The binder covers a largely nonpolar surface on a quercetin dioxygenase-like cupin family protein from Bacteroidota. Helices of the target supply leucine and aromatic side chains, while nearby strands and loops offer backbone groups for hydrogen bonding, and the C-terminal tail runs alongside.

Target sequence: MSTPINHYTDVLKNEVIVFNPGEGEILEIAGNKITLKVTSEISNNQMGVYEILLQPGTVGAQLHYHRYMDETFIVNKGTLTVQLADKTVDAVEGSVVYIPRFTPHAFRNSSDSVVVTTLIFNPGQNREGFFFGLKEILTEHPIDPSKFLKLYDKYDSVSVNPENVLPG

Starting minibinder, 81 residues: MSVSERLLEKLKKYGKNEEGIRKIAKDFIKEYEDAFGIDSEDPELIDFMVSVVKVLLKNPSPIGTQFNLISLVFNQFRKKR

Here is the predicted structure of the unmutated complex.
């Protein structure tokens, strides 16, 4: 047994992965785009990192919260509208929006331009599985609304009452 | 008025039969026409909304989750500029 002179008994890794802008597995969902980058599988469930492109005037998600993961947006292009239980925030390019678990939030592109945002979940919770399931449901003919309920049950998403989200 | 209260009001107005459910579906789409840029006369969108109304008539408790699905589907049906 020949160990380096590392007194901490660490085993160093050489596993750097780079995802340049737009790189990753692309899912076209509801006219928008989700790009899978550092998935839960890659990170051994430590995090999930995704990129979302939202067309003008489109909703990313309505008001909901998570029980077991925190969510962070990093706005790469345009202005992301984030709605909370009691206020709306317009997150400009370069903003970081940290949303702890148990915090109701929605997000959309309320502008006339494309929005691109990085989306991070901690821990990962296999969130790519949610996105795969979402694409599958939305491409079925006809769409089965009961499958959407099961998807939410499986992937840690709890909807909140939508009365004040749209149209307003 | 909540989405649940609006659904109940439409049920009283149009009834629960198949023709009534279709009218309820069109009425819901019409409420969001301007916000999403969608067409309440689009037959494919009406058929989708009919399927949602039917699920909610059996079990209305997940209306918030179904509204999330509705929003994503409405993204797909936006009119192009």
């Amino acid at each position: 047994m020949s160990t380096p002179i590392n007194h901490y008994t660490d085993v160093l890794k050489n596993e750097v992965i780079v995802f340049n802008p737009g790189e990753g597995e692309i899912l076209e969902i509801a006219g928008n785009k989700i790009t899978l980058k550092v998935t839960s599988e890659i990170s051994n469930n430590q995090m999930g990192v995704y990129e979302i492109l939202l067309q003008p005037g489109t909703v990313g998600a309505q008001l909901h919260y998570h029980r077991y993961m925190d969510e962070t947006f990093i706005v790469n292009k345009g202005t992301l509208t984030v709605q909370l239980a009691d206020k709306t925030v317009d997150a400009v390019e370069g903003s970081v929006v940290y949303i702890p678990r148990f915090t109701p939030h929605a997000f959309r592109n309320s502008s006339d331009s494309v929005v691109v945002t990085t989306l991070i979940f901690n821990p990962g919770q296999n969130r790519e599985g949610f996105f795969f399931g979402l694409k599958e449901i939305l491409t079925e003919h006809p769409i089965d609304p009961s499958k959407f309920l099961k998807l939410y049950d499986k992937y840690d998403s709890v909807s909140v009452n939508p009365e004040n989200v749209l149209p307003g | 008025m909540s989405v649940s209260e609006r659904l109940l009001e439409k049920l009283k107005k149009y009834g629960k039969n198949e023709e009534g459910i279709r009218k309820i579906a069109k009425d819901f789409i019409k409420e969001y026409e301007d916000a999403f840029g969608i067409d309440s006369e689009d037959p494919e969108l009406i058929d989708f909304m009919v399927s949602v109304v039917k699920v909610l008539l059996k079990n209305p408790s997940p209306i918030g989750t179904q509204f999330n699905l509705i929003s994503l589907v409405f993204n797909q049906f936006r009119k192009k500029r």

All structures and outcomes here are computed, not measured, and real binding may differ.

At the start, the binder's fourth helix makes most of the contacts, setting Thr65, Leu69 and Leu72 around target Phe148. Its third helix meets target Ile143 and Pro145, and its second reaches Leu166 in the target's tail. Every change is made in the binder, and each mutant is built on and compared with the running best, initially the starting design.

With methionine in place of Phe48, the design is predicted to bind worse. Either side chain reaches from the third helix to target Ile143, so the contacts alone do not explain the loss, though a rigid ring may fit more snugly than a flexible chain. Phe48 stays.

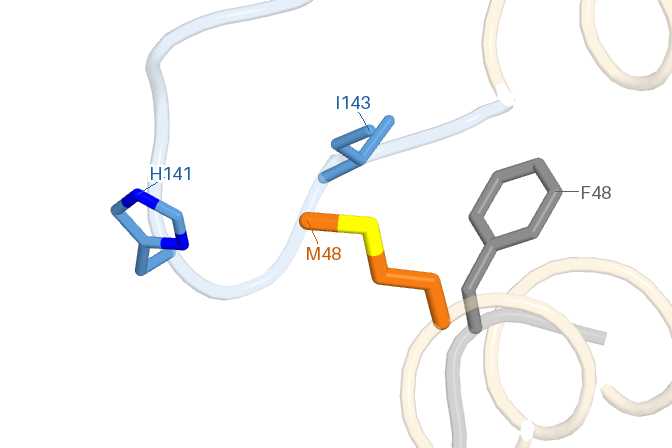
Methionine in place of Phe48 near target His141 and Ile143, with the old side chain gray, the new one orange and target residues blue. These views use one predicted model apiece and draw its polar contacts as dashes; the description keeps to bonds found in a majority of the models.

Leucine in place of Ala35 and valine in place of Asn75 give a mutant predicted to bind far worse. Ala35 only grazes target Pro167, whereas Asn75 lies against target Ala30 and Thr58 and hydrogen-bonds to the backbone of Val59. Valine's side chain cannot make that bond, but the mutant cannot be placed reliably on the target, so the cause is uncertain.

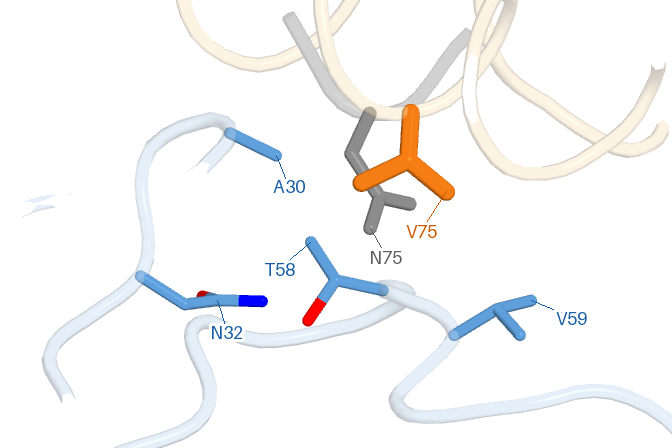
Valine in place of Asn75, overlaid on the earlier design's pose, with target Ala30, Asn32, Thr58 and Val59.

Methionine in place of Phe67, together with glutamine in place of Asn75, is predicted to bind better. Position 67 trades target Gln62 and Pro162 for Leu166. Glutamine keeps the bond to the target's Val59 backbone and adds one to that of Ala30, plausibly because its extra methylene extends the amide's reach. The two contributions cannot be separated, and both changes enter the running best.

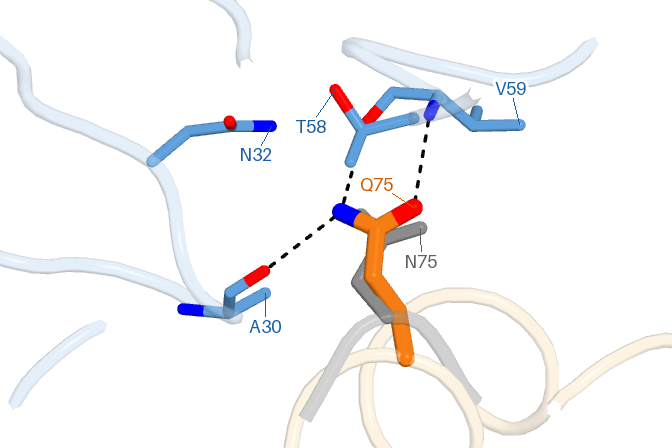
Glutamine in place of Asn75, with target Ala30, Asn32, Thr58 and Val59.

A mutant with methionine in place of Val73 is predicted to bind worse. Valine rests on target Ile143 from the fourth helix, and methionine touches Leu138 as well. The added contact brings no benefit, perhaps because the site suits a compact side chain, and valine is retained.

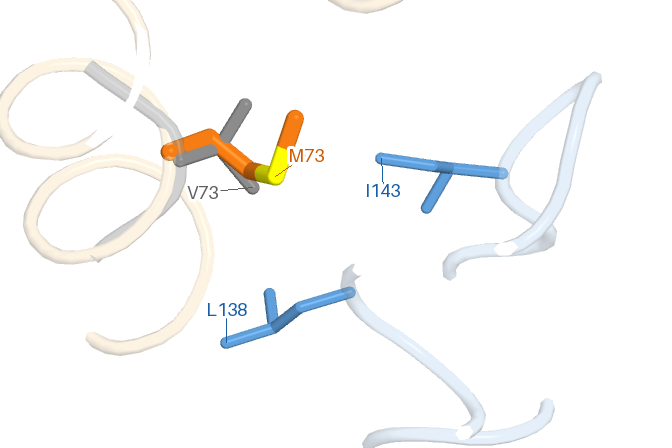
Methionine in place of Val73, beside target Leu138 and Ile143.

With valine in place of Pro62, the binder is predicted to bind better. Both residues meet target Leu149 from the loop before the fourth helix. Elsewhere, binder Phe48 gains target Pro145 and binder Met67 gains target Pro162, although hydrogen bonds to target Glu163 disappear. Removing proline's backbone constraint may let the helices settle differently. This becomes the running best.

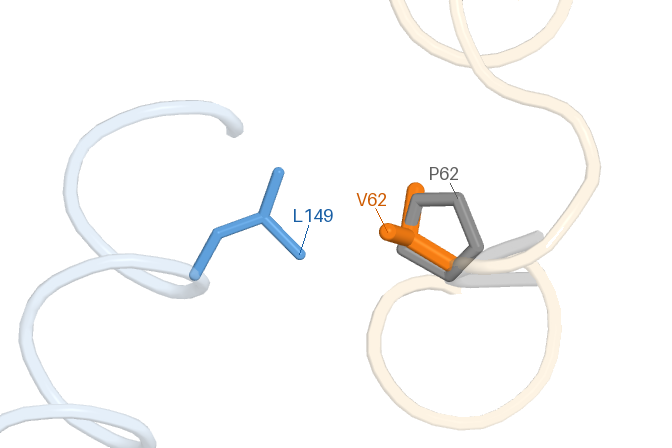
Valine in place of Pro62, beside target Leu149.

Leucine in place of Thr65 and phenylalanine in place of Asn68 yield a design predicted to bind worse. Both original residues hydrogen-bond to target Ser159. Their replacements lie against target Phe148 and Tyr152 but have no polar side-chain group, suggesting that nonpolar bulk does not repay the lost bonds.

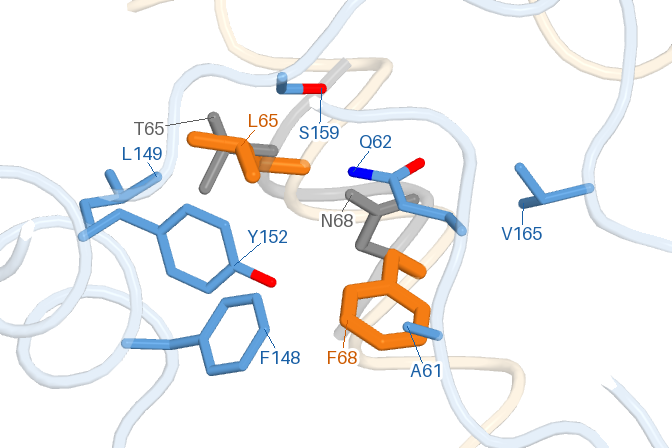
Phenylalanine in place of Asn68 and leucine in place of Thr65, with target residues including Gln62, Phe148, Tyr152 and Ser159.

The mutant with phenylalanine in place of Ser4, histidine in place of Ser71 and aspartate in place of Leu72 is predicted to bind worse. Position 4 loses target Pro162, while histidine preserves the hydrogen bond to target Gln62. Leu72 had rested on target Ala30 and Leu134; aspartate puts a charge against Ala30 and Leu138, where shedding water is probably costly.

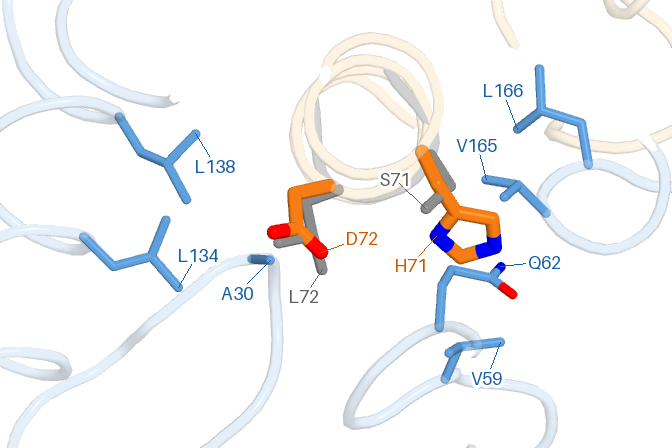
Histidine in place of Ser71 and aspartate in place of Leu72, with target residues including Ala30, Gln62, Leu134 and Leu138.

Methionine in place of Phe48, now made in the current running best, is predicted to bind worse. The ring spans target Ile143 and Pro145, but methionine holds only Ile143. The same result in two backgrounds suggests a preference for the broad aromatic face.

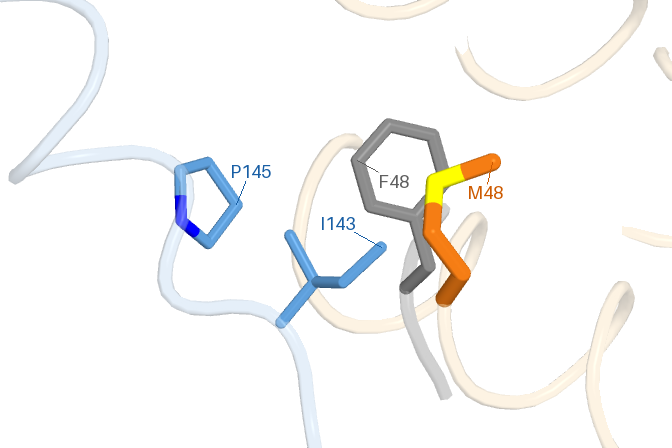
Methionine in place of Phe48, with target Ile143 and Pro145.

Given tyrosine in place of both Ser4 and Asn68, the design is predicted to bind worse. Tyr4 finds no lasting partner. Tyr68 bonds to the backbone of target Gly60 and adds contacts with Ala61 and Tyr152, yet neither it nor binder Thr65 now bonds to target Ser159. That polar link may be worth more than the new packing.

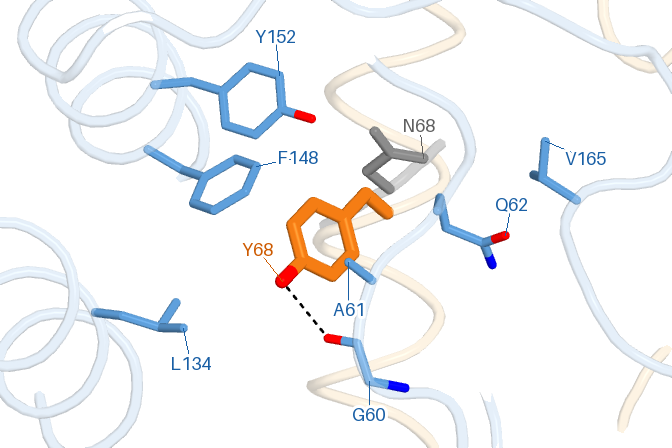
Tyrosine in place of Asn68, with target residues including Gly60, Ala61, Gln62, Phe148 and Tyr152.

Tyrosine in place of Phe36, alanine in place of Gly64 and leucine in place of Gln66 make a mutant that is predicted to bind better. Tyr36 keeps the ring's contacts with target Leu166 and Pro167. Alanine sits against target Ser159 and Pro162, which glycine hardly reached, and may also steady the fourth helix. Leu66 gives up a bond to the backbone of target Pro145 but offers target Leu149 a nonpolar partner. Any of the three could be responsible, and all are carried forward.

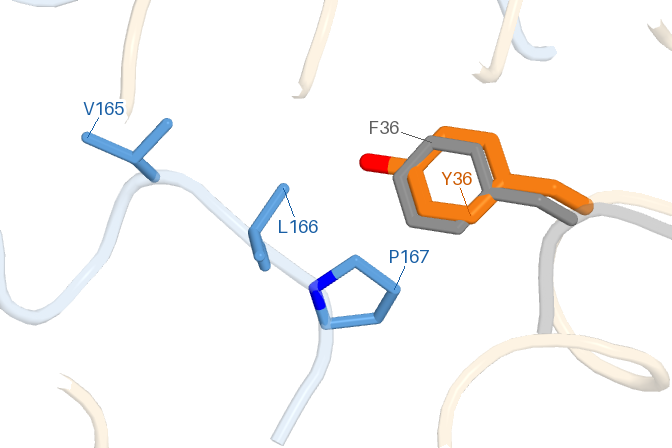
Tyrosine in place of Phe36, with target Val165, Leu166 and Pro167.

With alanine in place of Phe28, serine in place of Leu66 and lysine in place of Leu72, the design is predicted to bind worse. The smaller residues let go of target Leu166 and nearly lose Leu149, respectively. Lysine bonds to the backbone of target Gly60, but brings a charged side chain among target Leu134, Leu138 and Phe148. Lost packing and buried charge are both plausible costs.

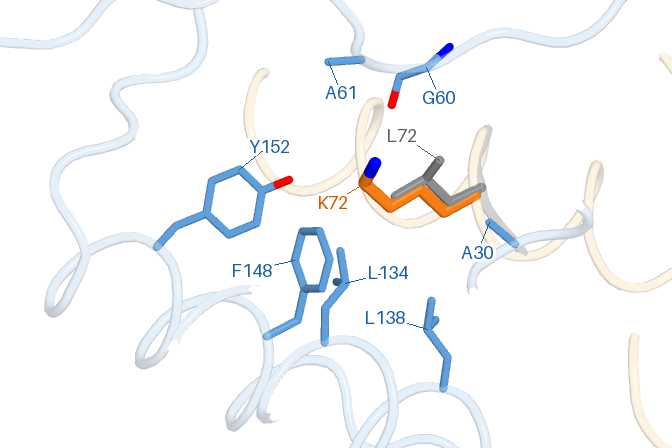
Lysine in place of Leu72, with target residues including Ala30, Gly60, Leu134, Leu138 and Phe148.

Valine in place of Leu69 and leucine in place of Ile70 leave predicted binding about the same. Position 69 keeps target Phe148 and exchanges Pro145 for Tyr152, while position 70 slips off target Leu166. Binder Phe48 and Leu66 pick up target Pro145, perhaps in compensation. The running best is unchanged.

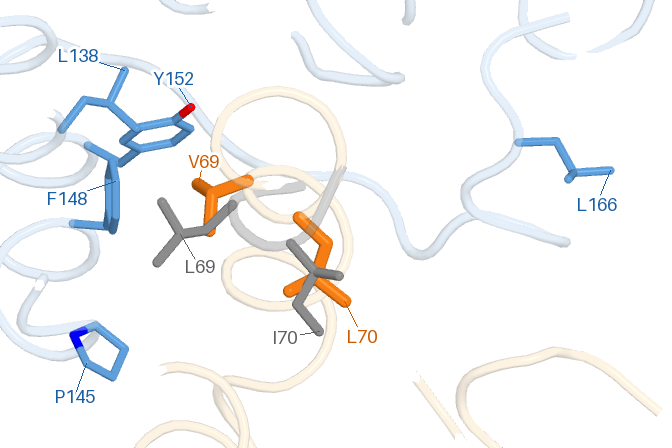
Valine in place of Leu69 and leucine in place of Ile70, with target residues including Pro145, Phe148, Tyr152 and Leu166.

A mutant carrying phenylalanine in place of both Leu66 and Leu69, and alanine in place of Val73, is predicted to bind far worse. Phe66 adds target Pro145, and Phe69 spreads onto target Ile137, Leu138 and Ile143. Alanine, however, loses target Ile143, and binder Gln76 shifts its hydrogen bond from the target backbone at Leu138 to Ala30. The rings may be wedging the fourth helix out of position.

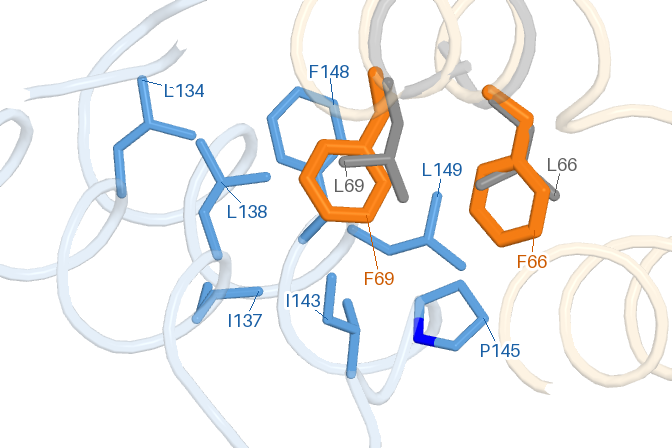
Phenylalanine in place of Leu69 and Leu66, with target residues including Leu138, Ile143, Pro145, Phe148 and Leu149.

Leucine in place of Val62, combined with valine in place of both Thr65 and Leu66, is predicted to bind worse. Positions 62 and 66 now only brush target Leu149. Val65 matches threonine's shape and keeps its neighbors, but lacks the hydroxyl that bonds to target Ser159. Either kind of loss could matter.

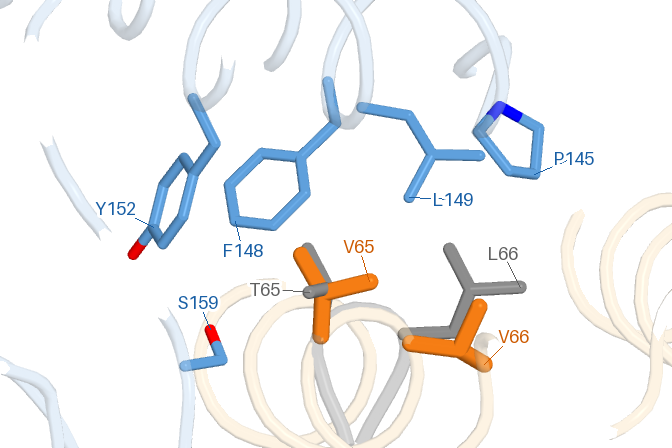
Valine in place of Thr65 and Leu66, with target residues including Phe148, Leu149, Tyr152 and Ser159.

With phenylalanine in place of Val52, methionine in place of Val73 and leucine in place of Arg78, the binder is predicted to bind worse. Despite its size, Phe52 makes less contact with target Pro145 than valine did. Leu78 loses arginine's glancing contact with target Gly57 and Thr58. Met73 still meets target Ile143, but its earlier showing alone suggests it shares the blame.

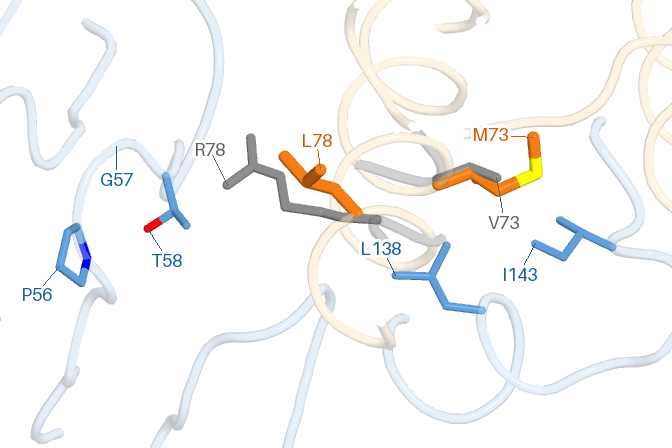
Methionine in place of Val73 and leucine in place of Arg78, with target residues including Gly57, Thr58, Leu138 and Ile143.

Isoleucine in place of Phe48, tyrosine in place of Gln75 and threonine in place of Arg78 give a design predicted to bind worse. Isoleucine stays on target Ile143, and threonine has no stable partner. Tyrosine bonds to the target backbone at Gly57 instead of Ala30 and Val59, possibly a poor exchange, though its effect is not isolated.

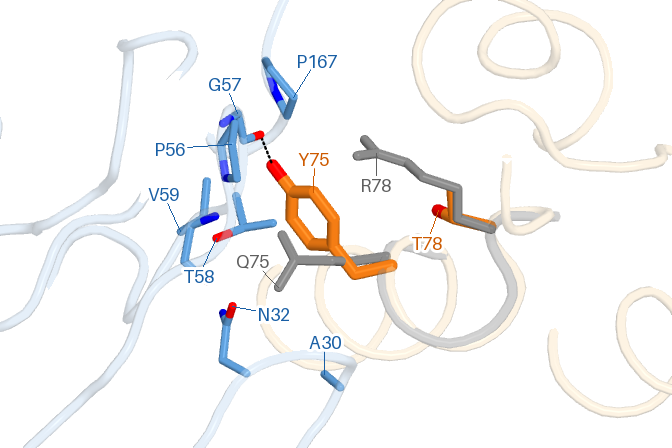
Tyrosine in place of Gln75 and threonine in place of Arg78, with target residues including Ala30, Gly57, Thr58 and Val59.

The best design overall carries Tyr36, Val62, Ala64, Leu66, Met67 and Gln75. It is predicted to bind far better than the start, and its interface is modelled with confidence.

Final sequence: MSVSERLLEKLKKYGKNEEGIRKIAKDFIKEYEDAYGIDSEDPELIDFMVSVVKVLLKNPSVIATLMNLISLVFQQFRKKR

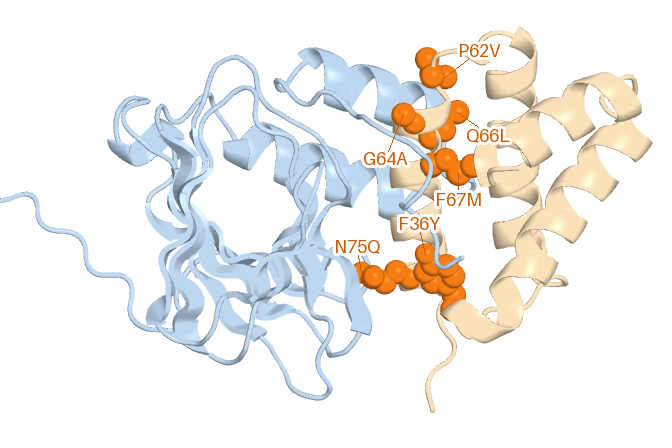
The whole final complex, with the target pale blue, the binder pale orange and side chains that differ from the start as orange spheres.

The predictions favor a binder whose fourth helix combines moderate nonpolar side chains with well-placed polar ones. Leu69, Leu72 and Val73 cover target Phe148, Leu134 and Ile143, respectively, while Leu66 and the loop residue Val62 share target Leu149. Binder Thr65 and Asn68 hydrogen-bond to target Ser159, and binder Gln75 reaches the target backbone at Ala30 and Val59. Around this core, the favored design sets an aromatic ring at position 48 against target Ile143, and meets the target's tail with Ala64, Met67 and the rings of Phe28, Tyr32 and Tyr36.

The predictions disfavor methionine at binder position 48 or 73. Less certainly, since these changes come in combinations, they argue against charge at 72, rings at 68 or at 66 and 69 together, and loss of the hydroxyl at 65 or the amide at 75. On this surface, a larger side chain that touches more of the target often comes with worse predicted binding, particularly when it displaces a hydrogen bond.